# Antibody Fv design against a DUF3489 protein

The binding site on the DUF3489 domain-containing protein of Terricaulis silvestris poses a mixed chemical problem. A loop carrying arginine and lysine lies between a largely uncharged helical surface and strands bearing a glutamate. A binder has to accommodate both kinds of charge and compensate any polar groups it shields from water.

Target sequence: MAKQTAKQRKTPPKSPSSKLDQIVTALRARKGATIGQLVTLTGWQAHSVRGAMSGALKKQRGFTITSTKSGSERVYKIEGAR

Starting Fv: VH: QVQLQESGPGLVAPSQSLSITCTVSGFSLTDYFINWVRQPPGKGLEWLGMINSEGKTDYNSALKSRLSISKDNSKSQVFLKMNSLHTDDTARYYCAREDELPTAYWGQGTTLTVSS VL: DIVLTQSPASLSASVGETVTITCRASGNILFFLAWYQQKQGKSPQLLVYSTSELADGVPSRFSGSGSGTQYSLKINSLQPEDFGSYYCQHDYYDAATFGGGTKLEIK

Co-folded model of the target and the binder:
Amino acid sequence: MAKQTAKQRKTPPKSPSSKLDQIVTALRARKGATIGQLVTLTGWQAHSVRGAMSGALKKQRGFTITSTKSGSERVYKIEGAR
Amino acid sequence: QVQLQESGPGLVAPSQSLSITCTVSGFSLTDYFINWVRQPPGKGLEWLGMINSEGKTDYNSALKSRLSISKDNSKSQVFLKMNSLHTDDTARYYCAREDELPTAYWGQGTTLTVSS
Amino acid sequence: DIVLTQSPASLSASVGETVTITCRASGNILFFLAWYQQKQGKSPQLLVYSTSELADGVPSRFSGSGSGTQYSLKINSLQPEDFGSYYCQHDYYDAATFGGGTKLEIK
């Protein structure tokens, strides 16, 4: 609980579900998204983005998330699942 | 010194097929995505497709039925093939490396003229 | 597919002027917008990525901004080497998409 809260100085623009939907949209894009891009998009810390992918997206919504190397980063993408 | 170099036939007749080779150096094709982009004379840029580090491809939907992208990692080569050429396919063809950022490294391009 | 509409299509300006080029997307592209410069006879070169991040070696007189469907490239104090064509690009949905381009010419 304590350190899992995203450390973010800016006002979160909407509820967590609104940011989660933006993550889904980015991960459905043609090439997907890196963790750094999702951090910039949400204003969340990297561990919160990863937690949302494994928990809310994979476990709760049933998405299949794959990753592919691109330089020093990995590009994450939702494959075929709803 | 990241480099990409396109080579192709230069002039092709309509209805024939095109094969352009992108030879890369300074990086491994198993680590990066390669995009293909073309530019007709005096016109803008058109994305054709890409091949990712694992060899999976994605194509411009308007051209998908005529395009094939493949690569040979050991030769550091990426191949663009296009069937059923039209005069409208006359353009400069580029290969470009996609980093974790947008496409930062471009080849010089090779000109294809489709003329009867 | 997302359509990118650049404006203006062409622009004449003098050295030392400040210009702004706009790129409008047909749907929300969530900051995934890049800008390229292409000088005549040359390959495109990346200027800006992720809306506002300058590529390595790009002078600070270039700046990008925007969100949602509206994006801009601003060039302060134009230099002779800045004349050429500018393209926005989005690589978010089904296909990578370029805007139609803006030709920046010396007045």

All structures and outcomes here are model predictions, not experimental results. Binder residues are marked HC (heavy chain) or LC (light chain), and unmarked residues belong to the target. Numbering is sequential along each chain.

At the start, HC Glu98 formed a salt bridge with Lys31, and LC Asp91 paired with Arg30 and Lys31. LC Leu30, LC Phe32 and LC Tyr92 rested on the helical surface, while CDR-H1 and CDR-H2 met the stretch from Thr68 to Gly71.

Step 1. LC Asp91Gln + LC Tyr92Val left predicted binding about the same, and the starting design remained the current lead. In CDR-L3, the neutral glutamine gave up the salt bridges to Arg30 and Lys31. Valine kept contact with Ala29 but lost the packing and backbone hydrogen bond at Thr25. LC Tyr93 settled against Thr25, which may have partly compensated.

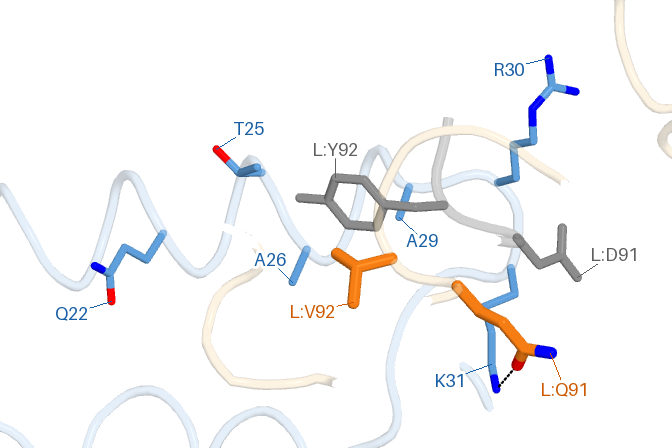
LC Tyr92Val + LC Asp91Gln are shown with Thr25, Ala29, Arg30 and Lys31, with old side chains gray, new ones orange and target residues blue. In every panel, a dashed line is a polar contact in that particular model; a bond that most other predictions lack is treated as absent in the text.

Step 2. HC Leu101Lys + LC Tyr92Ile came out ahead in the prediction and became the current lead. The CDR-H3 leucine had only grazed Lys31, and the lysine found no steady partner. Isoleucine preserved the packing against Thr25 and Ala29 without tyrosine's hydrogen bond, and HC Met50 lost its contact with Arg30. These contacts do not explain the gain.

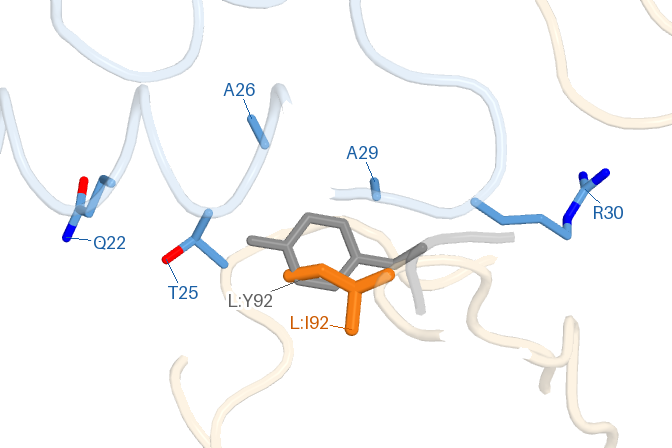
LC Tyr92Ile is shown with Thr25, Ala26, Ala29 and Arg30.

Step 3. With HC Phe33Tyr + HC Asn35Asp + LC Ile92Gly, predicted binding was far weaker. In CDR-H1, HC Phe33 had lain against Lys31, Thr68, Ser70 and Val75, and HC Asn35 had brushed Arg30. The variant could not be placed reliably, so its contacts are unknown. Glycine removed the side chain covering Thr25 and Ala29 and may have loosened CDR-L3, but no single mutation can be blamed.

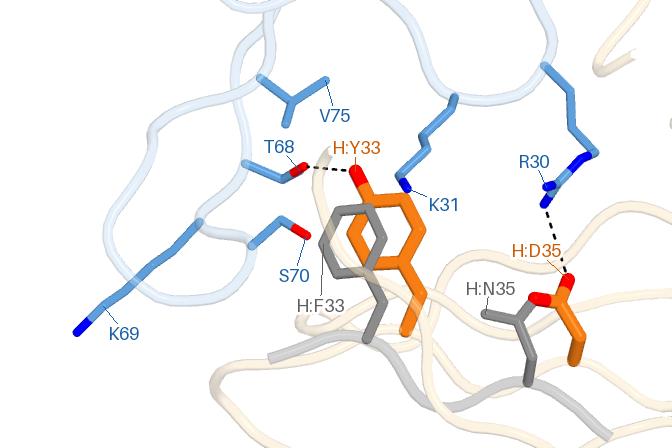
HC Phe33Tyr + HC Asn35Asp are shown with Arg30, Lys31, Thr68, Ser70 and Val75.

Step 4. HC Glu98Tyr + LC Leu30Asn weakened the modelled interaction. The CDR-H3 glutamate had paired with Arg30 and Lys31, whereas tyrosine only skimmed Lys31. In CDR-L1, asparagine met Leu41 in place of leucine's contacts with Gln22 and Thr25. The binder shifted, and LC Asp91 lost its bridge to Arg30. Losing either the charge or the hydrophobic cover could account for the result.

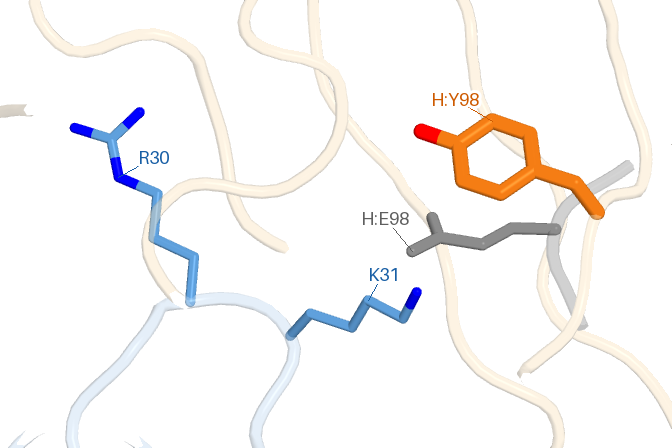
HC Glu98Tyr is shown with Arg30 and Lys31.

Step 5. HC Ser53Asp + HC Glu54Gly + HC Asp58Ala came out level in the prediction and was not kept. These CDR-H2 positions lost a hydrogen bond to the Lys69 backbone, packing against Thr68 and a light touch on Arg30. As the binder moved, HC Asp31 left Lys69 and Gly71, while CDR-L1 gained contact with Ala26 and Leu41. Gains on the helices may have balanced the losses.

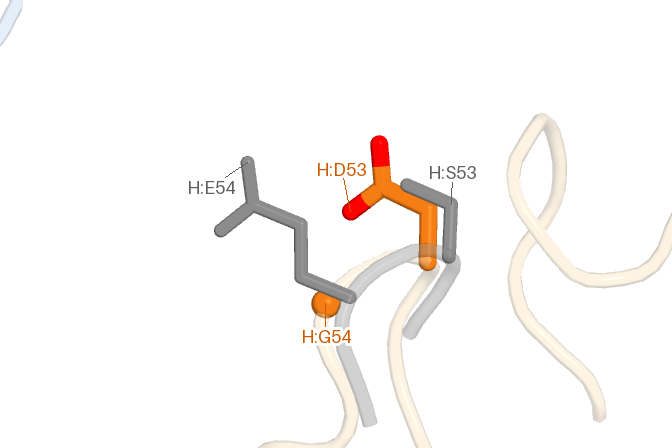
HC Ser53Asp + HC Glu54Gly are shown with the old binder laid onto the new pose and no target residue close enough to draw.

Step 6. The HC Glu98Tyr + LC Asp91Asn variant was predicted to bind more weakly. Both acids lost their salt bridges to the basic loop, leaving tyrosine without a steady contact and asparagine just reaching Lys31. LC Ile92 also came off Ala29. HC Asp58 formed a new bridge to Arg30, which apparently could not replace the original charge pairing.

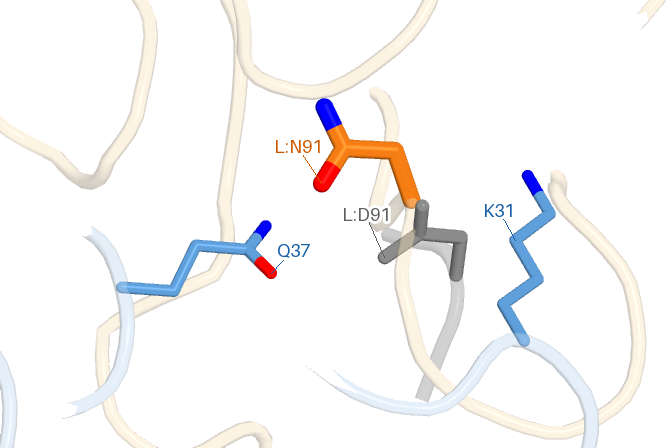
LC Asp91Asn is shown with Lys31 and Gln37, with the old binder laid onto the new pose.

Step 7. HC Glu100Gln + HC Pro102Tyr + LC Phe32Tyr strengthened predicted binding and was carried forward. Glutamine removed a negative charge close to Glu73, plausibly easing repulsion. HC Tyr102 brushed Lys31, where proline had made no steady contact. In CDR-L1, LC Tyr32 kept the ring against Ala26, reached Ala29 and added hydrogen bonds to the backbone of Ala26 and Gly32, which a phenylalanine side chain cannot make. The binder shifted, gaining contact with Ala26 and Leu41 while HC Asp31 released Lys69 and Gly71. The share of each mutation is unknown.

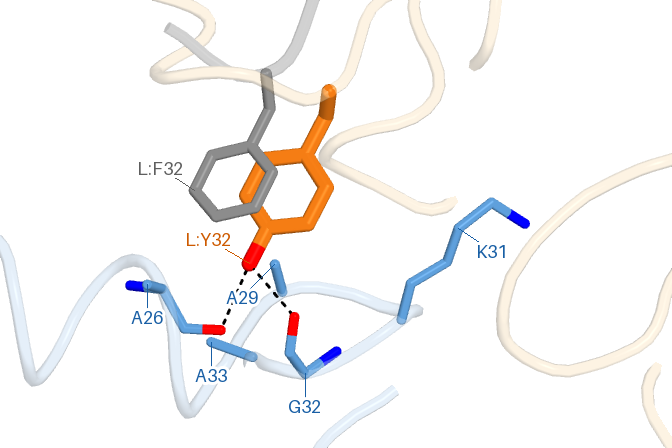
LC Phe32Tyr is shown with Ala26, Ala29 and Gly32.

Step 8. HC Lys101Arg + LC Tyr32Trp fell behind the current lead in the prediction. Lysine had lightly touched Lys31, Ser70 and Glu73, whereas arginine bonded to the Gly32 backbone and lay against Gln37. Tryptophan also met Gln37, giving up tyrosine's hydrogen bonds and its fit against Ala26 and Ala29. The pose changed, restoring HC Asp31 contacts but separating HC Glu98 from Arg30. The larger ring may suit this spot poorly.

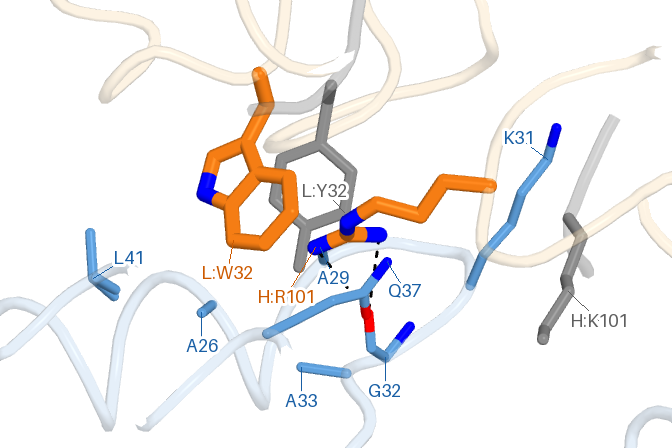
LC Tyr32Trp + HC Lys101Arg are shown with Ala26, Ala29, Gly32 and Gln37.

Step 9. After LC Tyr32Met + LC Asp91Gln, the modelled interaction was weaker. Methionine lay against Ala26, Ala33 and Gln37 without tyrosine's hydrogen bonds, and glutamine traded the Lys31 salt bridge for glancing contacts. Again the binder moved, with HC Asp31 re-engaging and HC Glu98 losing Arg30. Packing alone seemed a poor substitute for the polar contacts.

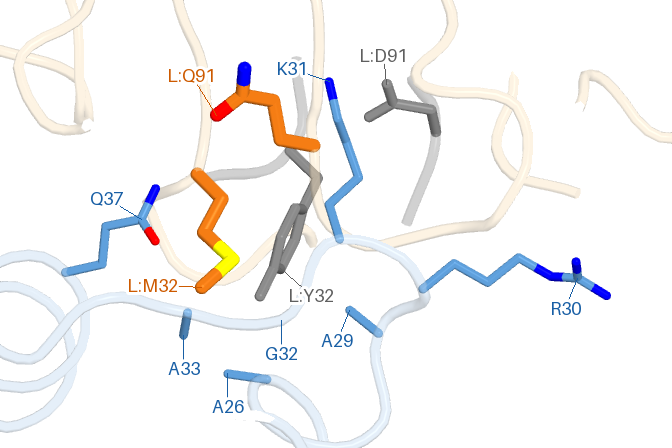
LC Tyr32Met + LC Asp91Gln are shown with Ala26, Lys31, Gly32, Ala33 and Gln37.

Step 10. HC Glu98Asp + LC Ile92Leu gave weaker predicted binding. Aspartate, a methylene shorter, held Lys31 but not Arg30. Leucine lost the main-chain hydrogen bond that LC Ile92 made with Arg30 in the current lead, and only skirted Gly32 and Gln37. In the shifted pose, LC Tyr32 also lost its bond to Ala26. Both mutations were conservative, which suggests that reach or branching matters near this loop.

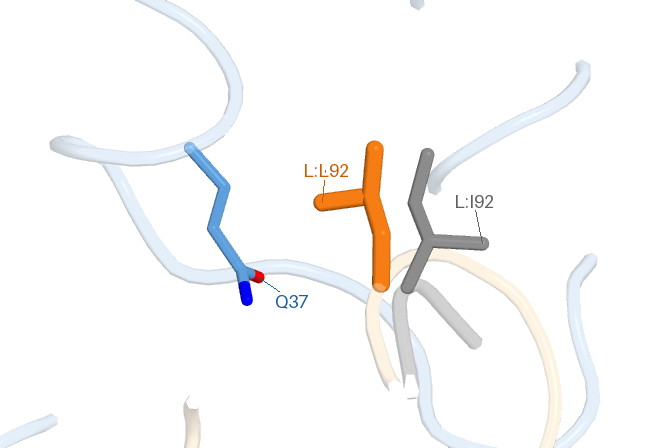
LC Ile92Leu is shown with Gln37, with the old binder laid onto the new pose.

Step 11. The HC Phe33Tyr + LC Ala96Leu variant was predicted to bind more tightly and became the current lead. These CDR-H1 and CDR-L3 positions made only marginal contact with Arg30, both before and after. The added hydroxyl or the larger aliphatic side chain might have supported the binder's own loops, but the target contacts offer no explanation.

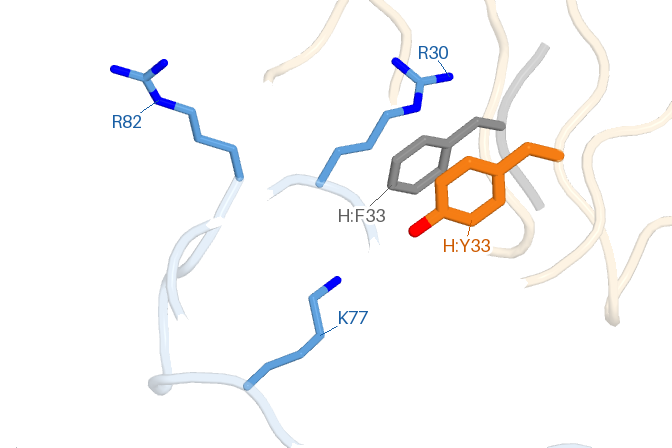
HC Phe33Tyr is shown with Arg30, Lys77 and Arg82.

Step 12. HC Tyr33Trp + HC Asp99Thr came out far behind in the prediction. Tryptophan lost tyrosine's faint contact with Arg30. In CDR-H3, threonine made a hydrogen bond through its backbone to Lys31, which aspartate had only grazed. Meanwhile, HC Gln100 lost its bond to the Lys31 backbone and LC Tyr32 no longer rested against Ala26. The bulky indole may have disturbed the surrounding loops.

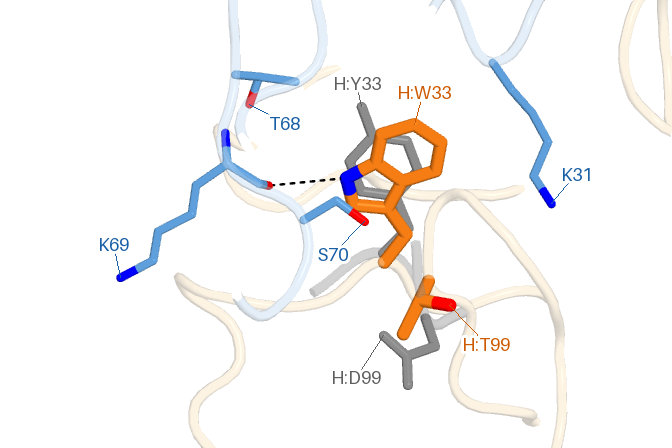
HC Tyr33Trp + HC Asp99Thr are shown with Lys31, Thr68, Lys69 and Ser70, with the old binder laid onto the new pose.

Step 13. LC Ser50Thr + LC Tyr93Arg + LC Leu96Phe made the modelled interaction much weaker. The CDR-L2 threonine lost serine's slight contact with Gln37. In CDR-L3, arginine brushed Ala29 and Arg30 where tyrosine had brushed Thr25 and Arg30, and phenylalanine pressed against Lys31. The binder shifted, parting HC Glu98 from Arg30 and breaking the bond from LC Tyr32 to Ala26. Extra positive charge or bulk beside the basic loop could have been responsible.

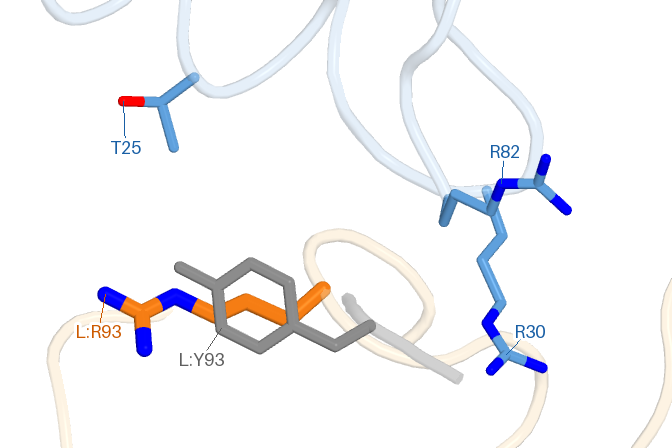
LC Tyr93Arg is shown with Thr25, Arg30 and Arg82.

Step 14. With HC Glu54Ser + HC Asp99Thr, predicted binding was essentially unchanged, and the current lead stayed. HC position 54 had no steady target contact with either residue, while the threonine backbone again bonded to Lys31. Since HC Asp99Thr was tolerated here, HC Tyr33Trp is the likelier cause of the large drop in step 12.

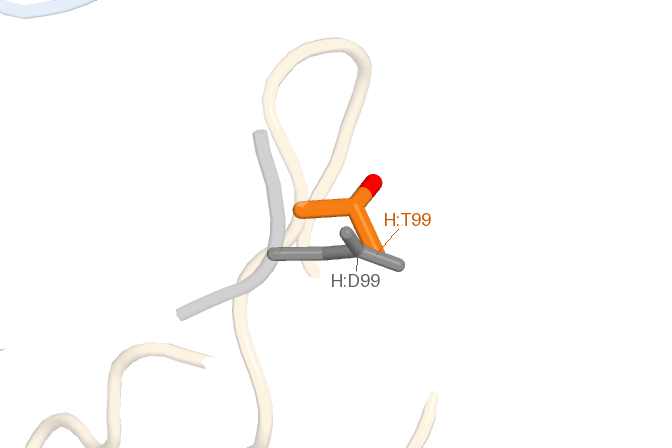
HC Asp99Thr is shown with no target residue close enough to draw.

Step 15. HC Glu98Gln + HC Tyr102Trp + LC Asp94Arg was predicted to bind far more weakly. HC Glu98 had bridged Arg30 and Lys31, HC Tyr102 had grazed Lys31, and LC Asp94 had lain against Arg82 while its backbone bonded to Arg30. No reliable complex emerged for comparison. Removing two acids and adding an arginine opposite a basic patch is a plausible cause, although the tryptophan may have contributed.

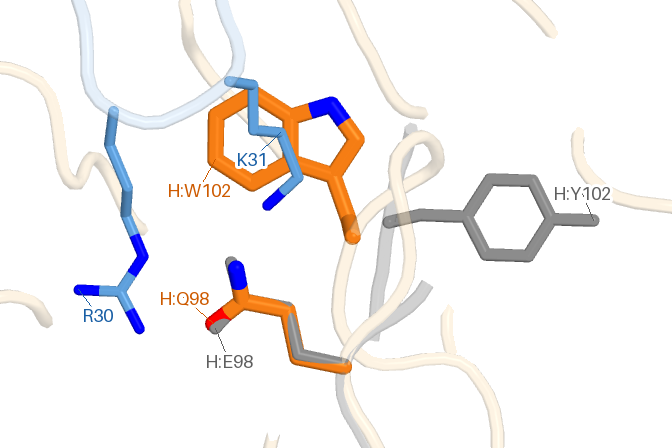
HC Glu98Gln + HC Tyr102Trp are shown with Arg30 and Lys31, with the variant laid onto the earlier design's pose.

The best design overall came from step 11 and carried HC Phe33Tyr + HC Glu100Gln + HC Leu101Lys + HC Pro102Tyr + LC Phe32Tyr + LC Tyr92Ile + LC Ala96Leu. It came out far ahead of the start in the prediction, with moderate confidence in its modelled interface.

Final Fv: VH: QVQLQESGPGLVAPSQSLSITCTVSGFSLTDYYINWVRQPPGKGLEWLGMINSEGKTDYNSALKSRLSISKDNSKSQVFLKMNSLHTDDTARYYCAREDQKYTAYWGQGTTLTVSS VL: DIVLTQSPASLSASVGETVTITCRASGNILFYLAWYQQKQGKSPQLLVYSTSELADGVPSRFSGSGSGTQYSLKINSLQPEDFGSYYCQHDIYDALTFGGGTKLEIK

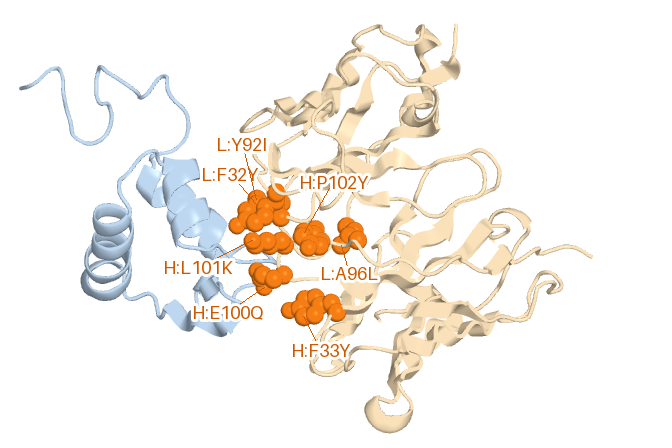
The final complex is shown with the target pale blue, the binder pale orange and side chains that differ from the start as orange spheres.

Against this target, the predictions favored acids and hydrogen-bond partners around Arg30 and Lys31. HC Glu98 paired with both, and every variant replacing it fell behind, although each carried other mutations too. LC Asp91 added a bridge to Lys31, but its loss was tolerated once. HC Asn35 and the backbones of LC Ile92 and LC Asp94 held Arg30.

On the helical side, the favored residues were hydrophobic LC Leu30 and LC Phe31 near Leu41, with a tyrosine at LC 32 that could both pack and bond to the target backbone. Near the strands, the favored design had neutral HC Gln100 against Ser70 and Val75 and positive HC Lys101 paired with Glu73. Contacts from CDR-H2 and HC Asp31 appeared dispensable. With the caution that mutations were always tested in groups, the predictions argued against tryptophan at HC 33, tryptophan or methionine at LC 32, glycine or leucine at LC 92, and arginine in CDR-L3 facing the basic loop.